Fitting a minibinder to a bacterial WYL domain protein

A tryptophan sits on a strand in this site, with a phenylalanine and a leucine on a neighbouring loop and lysines and arginines toward the edge. The target is a bacterial WYL domain containing protein, and the binder is a helical miniprotein of 90 residues. Every structure here is computed, and every verdict on binding comes from a prediction rather than a measurement.

Target sequence: MIPKTREEAIQRLSANLCEVVFRKKTTGDVRQMECTLDPQHMPIGTFQSLGNLDRYELQSDIVPVWDTGKSAWRSFDIKTVLNFDVISE

Starting binder: HFDAKRIDDLLKNAGYNSSIPMQAVLLGVSYVAEDPKNYEEVLKTMRRAVRKGYPAAKEALKAFKGMFPDQLGISDEELAELNAADEKLQ

This is the structural model for those sequences.
Amino acid sequence: MIPKTREEAIQRLSANLCEVVFRKKTTGDVRQMECTLDPQHMPIGTFQSLGNLDRYELQSDIVPVWDTGKSAWRSFDIKTVLNFDVISE
Amino acid sequence: HFDAKRIDDLLKNAGYNSSIPMQAVLLGVSYVAEDPKNYEEVLKTMRRAVRKGYPAAKEALKAFKGMFPDQLGISDEELAELNAADEKLQ
């Protein structure tokens, strides 16, 4: 089920490893990304805590994530999401 | 509007709270959302923070660059080039 808000997406990502499929805004290409905000799904030493992310930007649709496939921080726009699945709790 | 001092202050104080580096990243995101030209100014500010030796600045810079490839038309190859150039800031 696709989260309707940035906050809902962050809540799911903070507790889970997820698969997000989204449309790249600049090219229209569809991207599939395995990603998380849960430290248990990140390598040790990558980042210890994000804190409370829902306080930082009220006007941004951008969701920050750790891309587990690329081992890097990435983001997606919540409005471009085509599919959103929990892979691992 | 863009204020480099706010980003610098967050990065300067990041050794006290593990969430502070992402606060600086997300403040940078908000500036780019207001005006895409701020992307370069946030990069400059974070690069200066790395050169000043702020402990979280390298991670914040790397994370910030990853936030915008799809929004600013930066390819994976261009992002890798930016990251390679920044590895020398140590």

In the starting model, binder helix 2 lays Met22, Gln23 and Leu26 against the target's hydrophobic side chains. Helix 4 sets Met67 against the target's Pro64 and Trp73, and the binder's Asp70 and Asp76 form salt bridges. Each candidate is made from the parent, the best design so far, and is compared with it.

The first candidate has glutamate in place of Leu82, and predicted affinity does not depart from the parent's. Neither side chain keeps a steady contact with the target from this spot on helix 5, which may be why the new charge is tolerated. The starting design remains the parent.

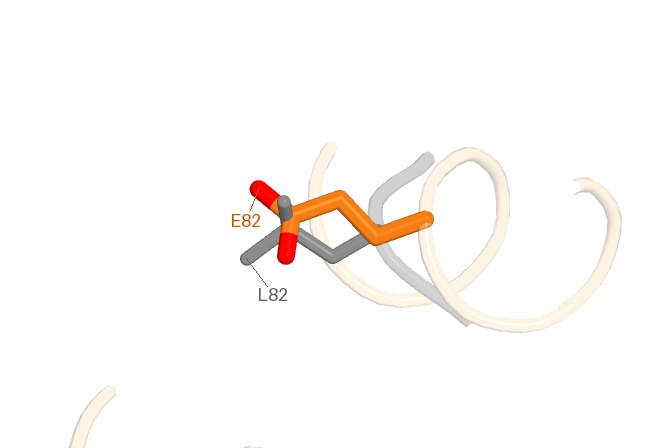
Glutamate in place of Leu82, with the old side chain gray and the new one orange; target residues, blue in these close-ups, are too distant to appear. Dashes in these pictures mark polar contacts in a single prediction; the text goes by what most predictions agree on, which may be fewer bonds.

Lysine in place of Arg6, together with isoleucine in place of Met67, computes as flat for binding. Position 6 has no steady contact either way. Ile67 retains the contact with the target's Pro64 and the backbone hydrogen bond to Ser75, and leans on Ser75 instead of Trp73. Elsewhere, binder Asp76 gains a salt bridge to Arg74 while Leu26 leaves Tyr56, so gains and losses may cancel. Neither edit is kept.

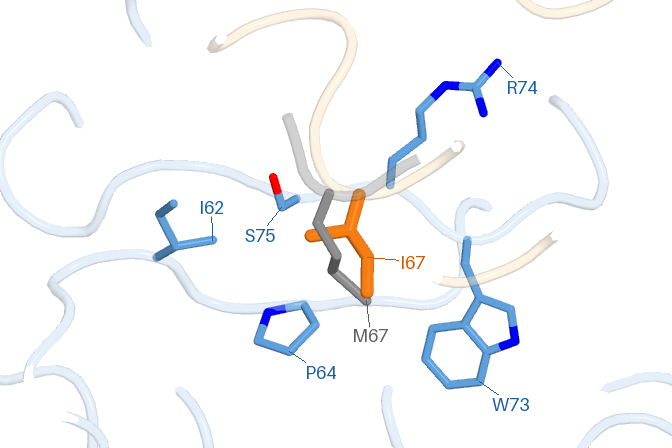
Isoleucine in place of Met67, beside the target's Ile62, Pro64, Trp73, Arg74 and Ser75.

With valine in place of Gln23 and histidine in place of Gly73, the binder is predicted to engage the target far less strongly than the parent does. Gln23 normally rests against the target's Tyr56, and the binder's loop residue Gly73 grazes Thr26. The variant cannot be placed reliably. Valine may be too short, or the loop may need glycine's flexibility, but the pair cannot be separated. Both are dropped.

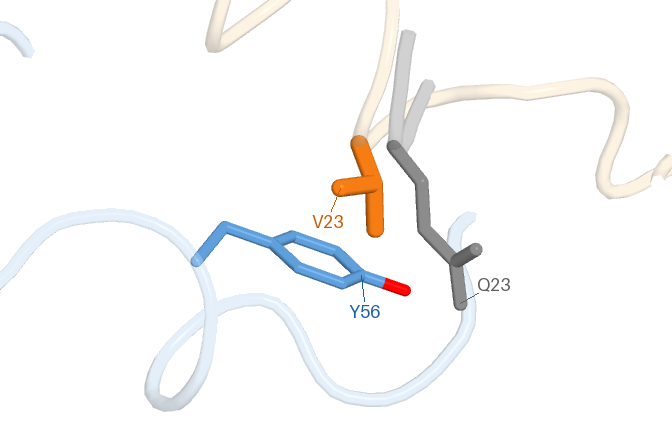
Valine in place of Gln23 near the target's Tyr56, with the variant laid onto the parent's pose.

My read on threonine in place of Met67, with lysine in place of Leu79, is a large predicted loss in affinity. Again no trustworthy complex emerges. Threonine would offer less hydrophobic surface to the target's Pro64 and Trp73, and lysine would put a positive charge where Leu79 brushes the target's Arg74. Either could hurt, and the parent stands.

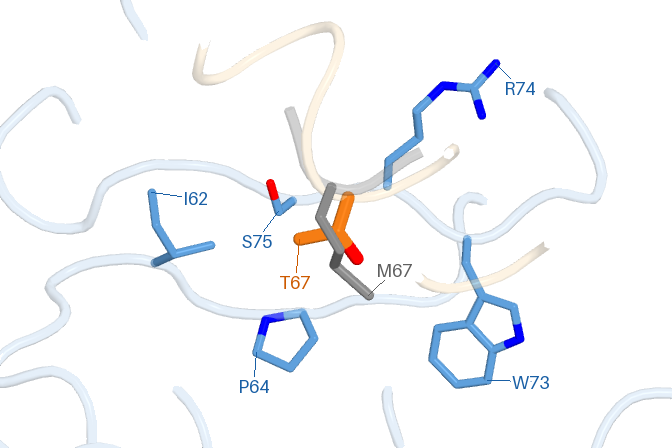
Threonine in place of Met67, laid onto the parent's pose beside the target's Ile62, Pro64, Trp73, Arg74 and Ser75.

Against the parent, the variant with alanine in place of Pro69 is predicted to be the stronger binder. The proline only skims the target's Thr26, and alanine has no steady contact, so the benefit is probably indirect. Alanine restores a backbone amide hydrogen and may let helix 4 settle more comfortably. Binder Asp76 also picks up a salt bridge to Arg74. This becomes the parent.

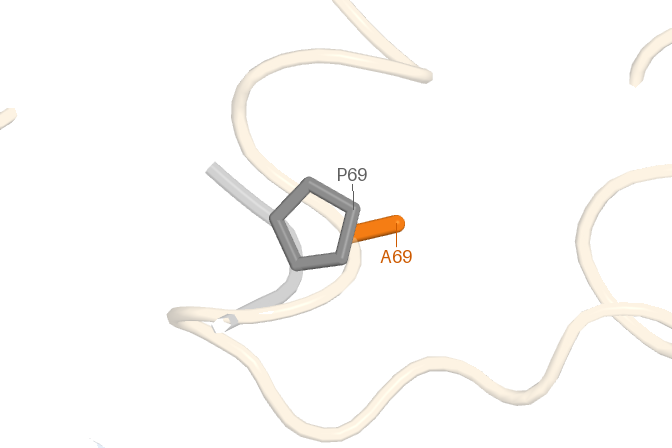
Alanine in place of Pro69, with no target residue close enough to draw.

Given phenylalanine in place of Met22 and glutamate in place of Leu82, binding is expected to improve. In this parent, Met22 on helix 2 reaches only the target's Trp73, whereas the phenylalanine nestles among Phe47, Leu50, Leu53 and Trp73. Binder Ala63 also meets Phe47. A broad, rigid ring suits such an aromatic and aliphatic hollow. Glu82 still has no steady contact and was neutral alone in the starting design, so the ring is the likely cause. Both edits carry forward.

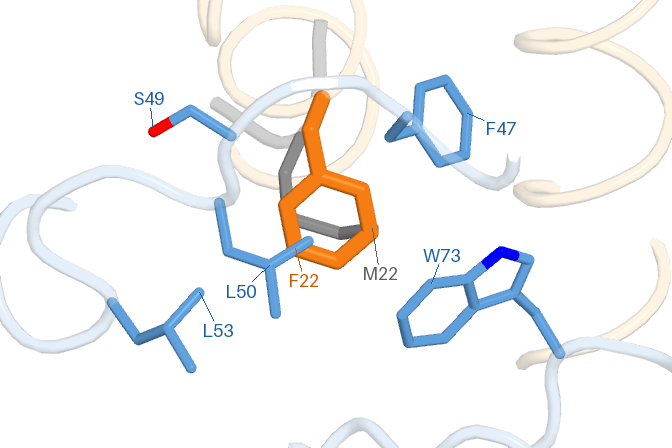
Phenylalanine in place of Met22, among the target's Phe47, Ser49, Leu50, Leu53 and Trp73.

Glutamine in place of Asn17, with tyrosine in place of Asp76, brings a decline in predicted affinity. The binder's loop loses a glancing contact with the target's Gln48. On helix 5, Tyr76 lies against the target's Arg31, Lys70 and Arg74 and hydrogen bonds to Arg31, but the aspartate's salt bridges to Lys70 and Arg74 are gone. The binder's Ser19 and Ala63 also lose contacts. I suspect the missing charge, though neither edit is isolated. Both are set aside.

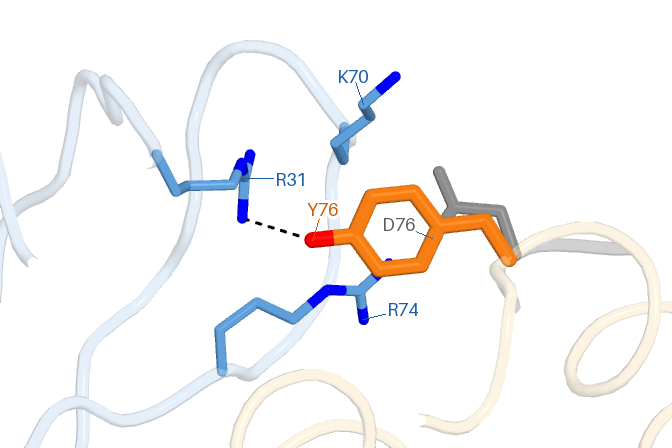
Tyrosine in place of Asp76, beside the target's Arg31, Lys70 and Arg74.

The computed outcome for phenylalanine in place of Glu59 and isoleucine in place of Leu79 is strongly negative for binding. Glu59, on helix 4, lies against the target's Phe47; the new ring gives that up and merely grazes Trp73. Ile79 loses the light touch on Arg74. Although binder Gln71 gains Ile62, helix 2 loses contacts with Leu50, Leu53 and Tyr56, suggesting that the pair disturbs how the binder sits. The parent is unchanged.

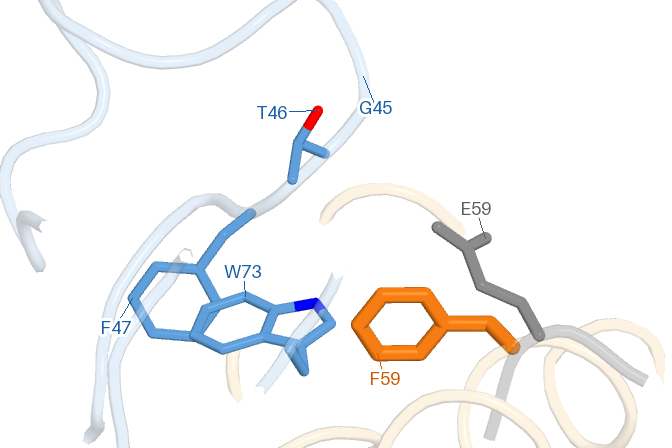
Phenylalanine in place of Glu59, near the target's Gly45, Thr46, Phe47 and Trp73.

A binder with methionine in place of Ala60 and valine in place of Leu79 is modelled to hold the target much less strongly. The faint contacts of Ala60 with the target's Phe47 and of Leu79 with Arg74 disappear. Binder Pro21 and Glu59 also come away from Phe47, and Phe22 from Leu53. Methionine may crowd its surroundings, or branched valine may unsettle helix 5. Neither is retained.

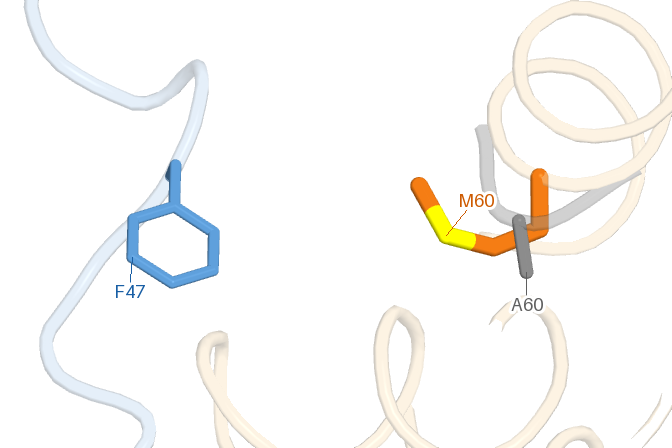
Methionine in place of Ala60, near the target's Phe47.

I read glutamate in place of Asp76 as a probable loss in predicted affinity. The charge is the same and the salt bridge to the target's Arg74 survives, but the one to Lys70 becomes a simple touch. Binder Ser19 also leaves Leu50. The extra methylene seems to carry the carboxylate past the spot where it can serve both partners, so aspartate stays.

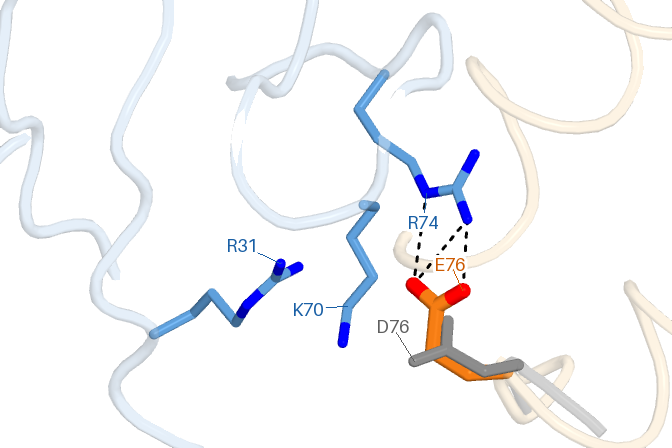
Glutamate in place of Asp76, beside the target's Arg31, Lys70 and Arg74.

Compared with the parent, the candidate with lysine in place of Phe22 and arginine in place of Val50 is predicted to be much the weaker binder. It finds no dependable placement. Lysine would bring a charge into the target's hydrophobic hollow, which is usually costly. Binder Val50, on helix 3, has no steady target contact, but arginine there could disturb the fold. The blame cannot be divided, and both are discarded.

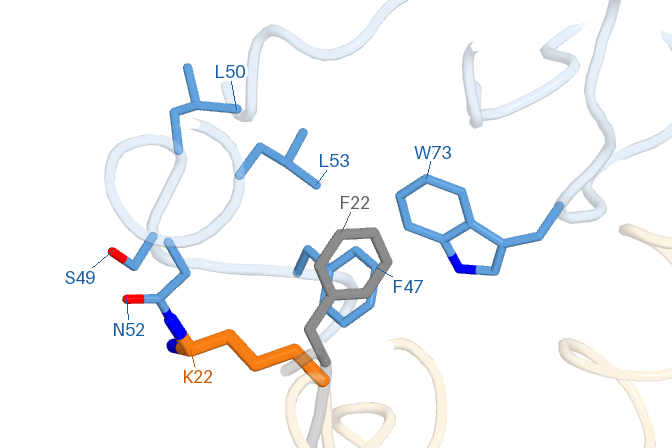
Lysine in place of Phe22, with the target's Phe47, Ser49, Leu50, Asn52, Leu53 and Trp73.

With alanine in place of Phe22, expected binding is greatly diminished. The methyl group reaches the target's Phe47 but not Leu50, Leu53 or Trp73. Binder Val25 gains a contact with Phe47, while Ser19 loses Leu50 and Leu26 loses Pro64. This lone edit argues that the hollow needs filling, and that being hydrophobic is not enough. Phenylalanine stays.

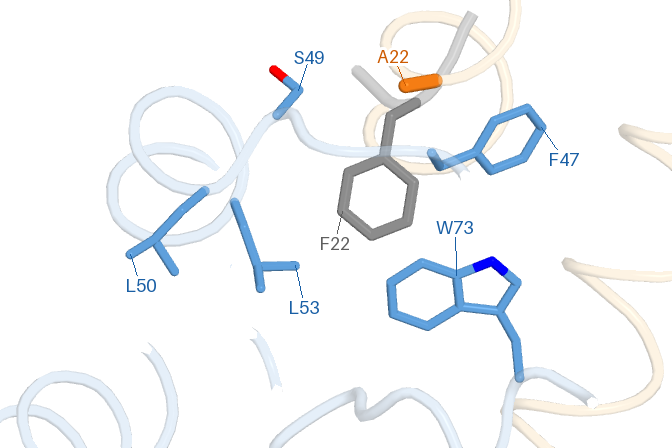
Alanine in place of Phe22, among the target's Phe47, Ser49, Leu50, Leu53 and Trp73.

Isoleucine in place of Met67, this time alone, improves on the parent's predicted affinity. It keeps the target's Pro64 and the backbone hydrogen bond to Ser75, trading contacts with Trp73 and Arg74 for one with Ser75. Binder Ser19 loses Leu50. These contacts do not explain the gain, though a stiffer side chain may cost less to hold still. The earlier flat result came with Lys6 and a different parent, so context may matter. Ile67 is carried forward.

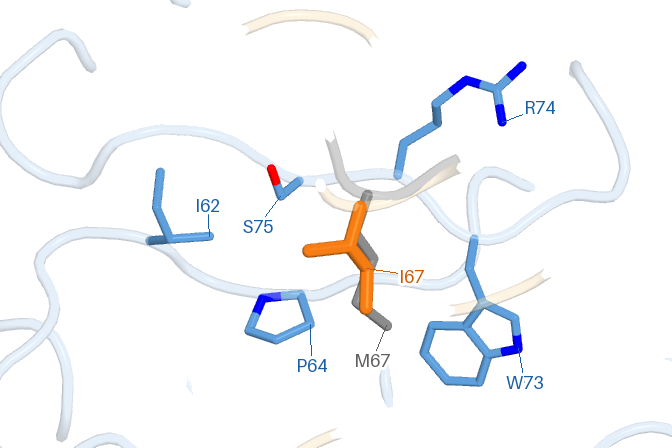
Isoleucine in place of Met67, with the target's Ile62, Pro64, Trp73, Arg74 and Ser75.

Leucine in place of Asp76 computes as negative for binding. It resembles aspartate in shape but has no charge, and the salt bridges to the target's Lys70 and Arg74 give way to fleeting contact. Taken with tyrosine and glutamate, this suggests that both charge and reach matter here. The parent keeps Asp76.

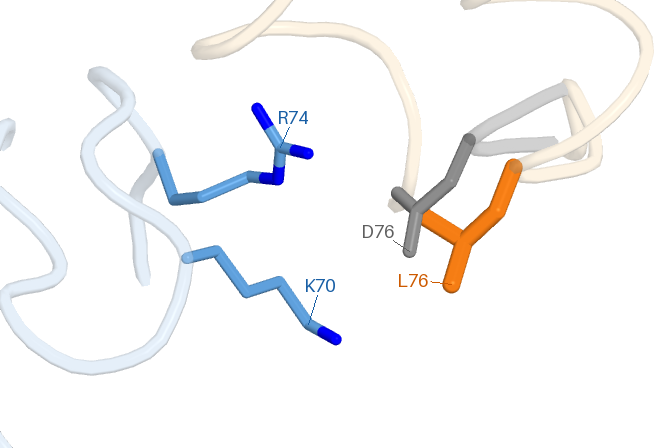
Leucine in place of Asp76, beside the target's Lys70 and Arg74.

The variant with lysine in place of Glu41 and methionine in place of Phe68 is predicted to engage the target more strongly than the parent does. Neither position, on helices 3 and 4 respectively, makes steady contact before or after. Yet binder Ile67 now meets the target's Trp73 and Asp70 forms a salt bridge to Arg74, while Asp76 lies less closely against Lys70. A shift within the binder is plausible, but neither edit can take the credit alone. Both enter the parent.

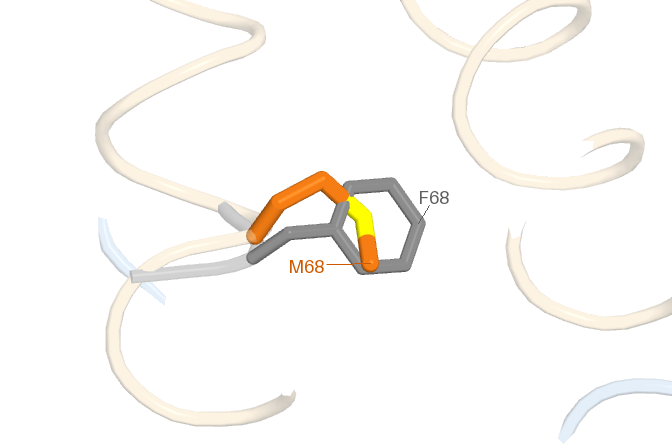
Methionine in place of Phe68, with no target residue near enough to show.

For serine in place of Asn17 with histidine in place of Ile67, my reading of the prediction is a steep loss in affinity. The complex can no longer be modelled with confidence. Asn17 only brushes the target's Gln48, whereas Ile67 sits against Pro64 and Trp73, where a polar ring may fit poorly. The pair is dropped.

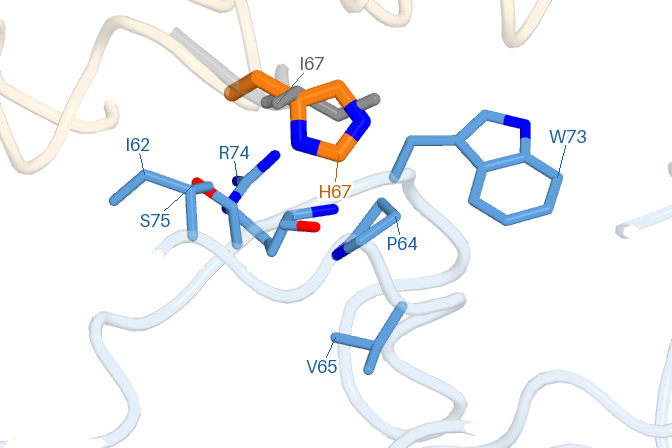
Histidine in place of Ile67, with the target's Ile62, Pro64, Val65, Trp73, Arg74 and Ser75.

Set against the same parent, serine in place of Asn17 alone is predicted to give an equally good binder. The slight contact with the target's Gln48 goes, and binder Leu26 gains one with Leu53. Since serine is tolerated, histidine at 67 is the likely cause of the preceding loss. The parent stays as it is.

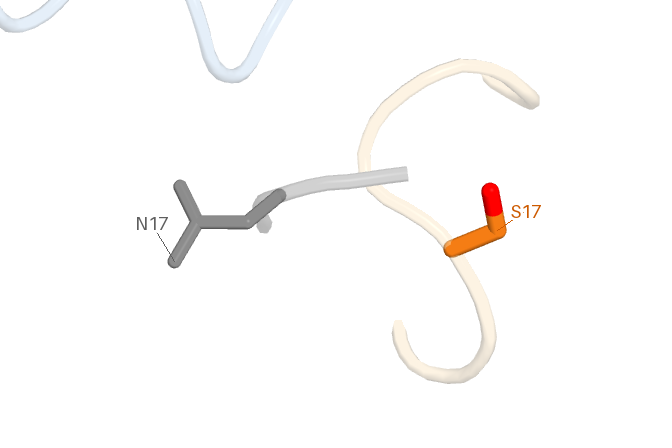
Serine in place of Asn17, with the old binder laid onto the new pose and no target residue in range.

The best design therefore carries Phe22, Lys41, Ile67, Met68, Ala69 and Glu82. It is predicted to bind far better than the start, and its interface is modelled with confidence.

Final binder: HFDAKRIDDLLKNAGYNSSIPFQAVLLGVSYVAEDPKNYEKVLKTMRRAVRKGYPAAKEALKAFKGIMADQLGISDEELAEENAADEKLQ

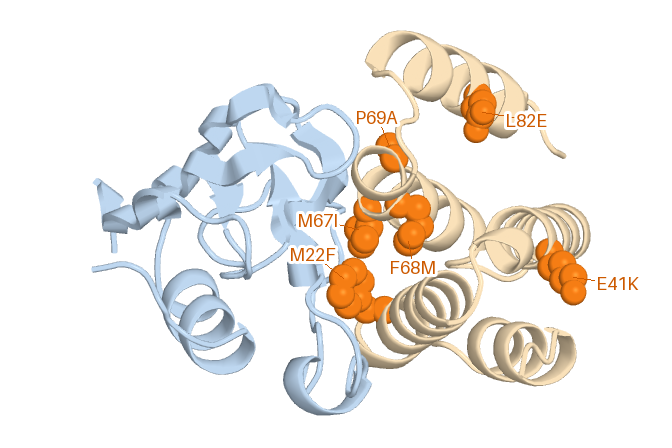
The whole final complex, target pale blue and binder pale orange, with side chains that differ from the start as orange spheres.

The predictions favor a large aromatic at binder position 22, filling the hollow formed by the target's Phe47, Leu50, Leu53 and Trp73. Around it, binder Pro21, Glu59 and Ala63 cover Phe47, and Gln23 and Leu26 rest on Tyr56. At 67 they favor a hydrophobic side chain, best isoleucine among those tried, against the target's Pro64 and Trp73, with a backbone hydrogen bond to Ser75. The basic edge is served by aspartates: binder Asp76 pairs with Lys70 and Arg74, and Asp70 with Lys24 and Arg74. Behind the interface, alanine is preferred to proline at 69, and Lys41 and Met68 are favored as a pair.

The predictions disfavor a small residue at 22, histidine at 67, and a longer or uncharged residue at 76. Lysine at 22, threonine at 67 and the replacements at 23, 50, 59, 60, 73 and 79 in the binder also call for caution, though each appears only alongside another edit.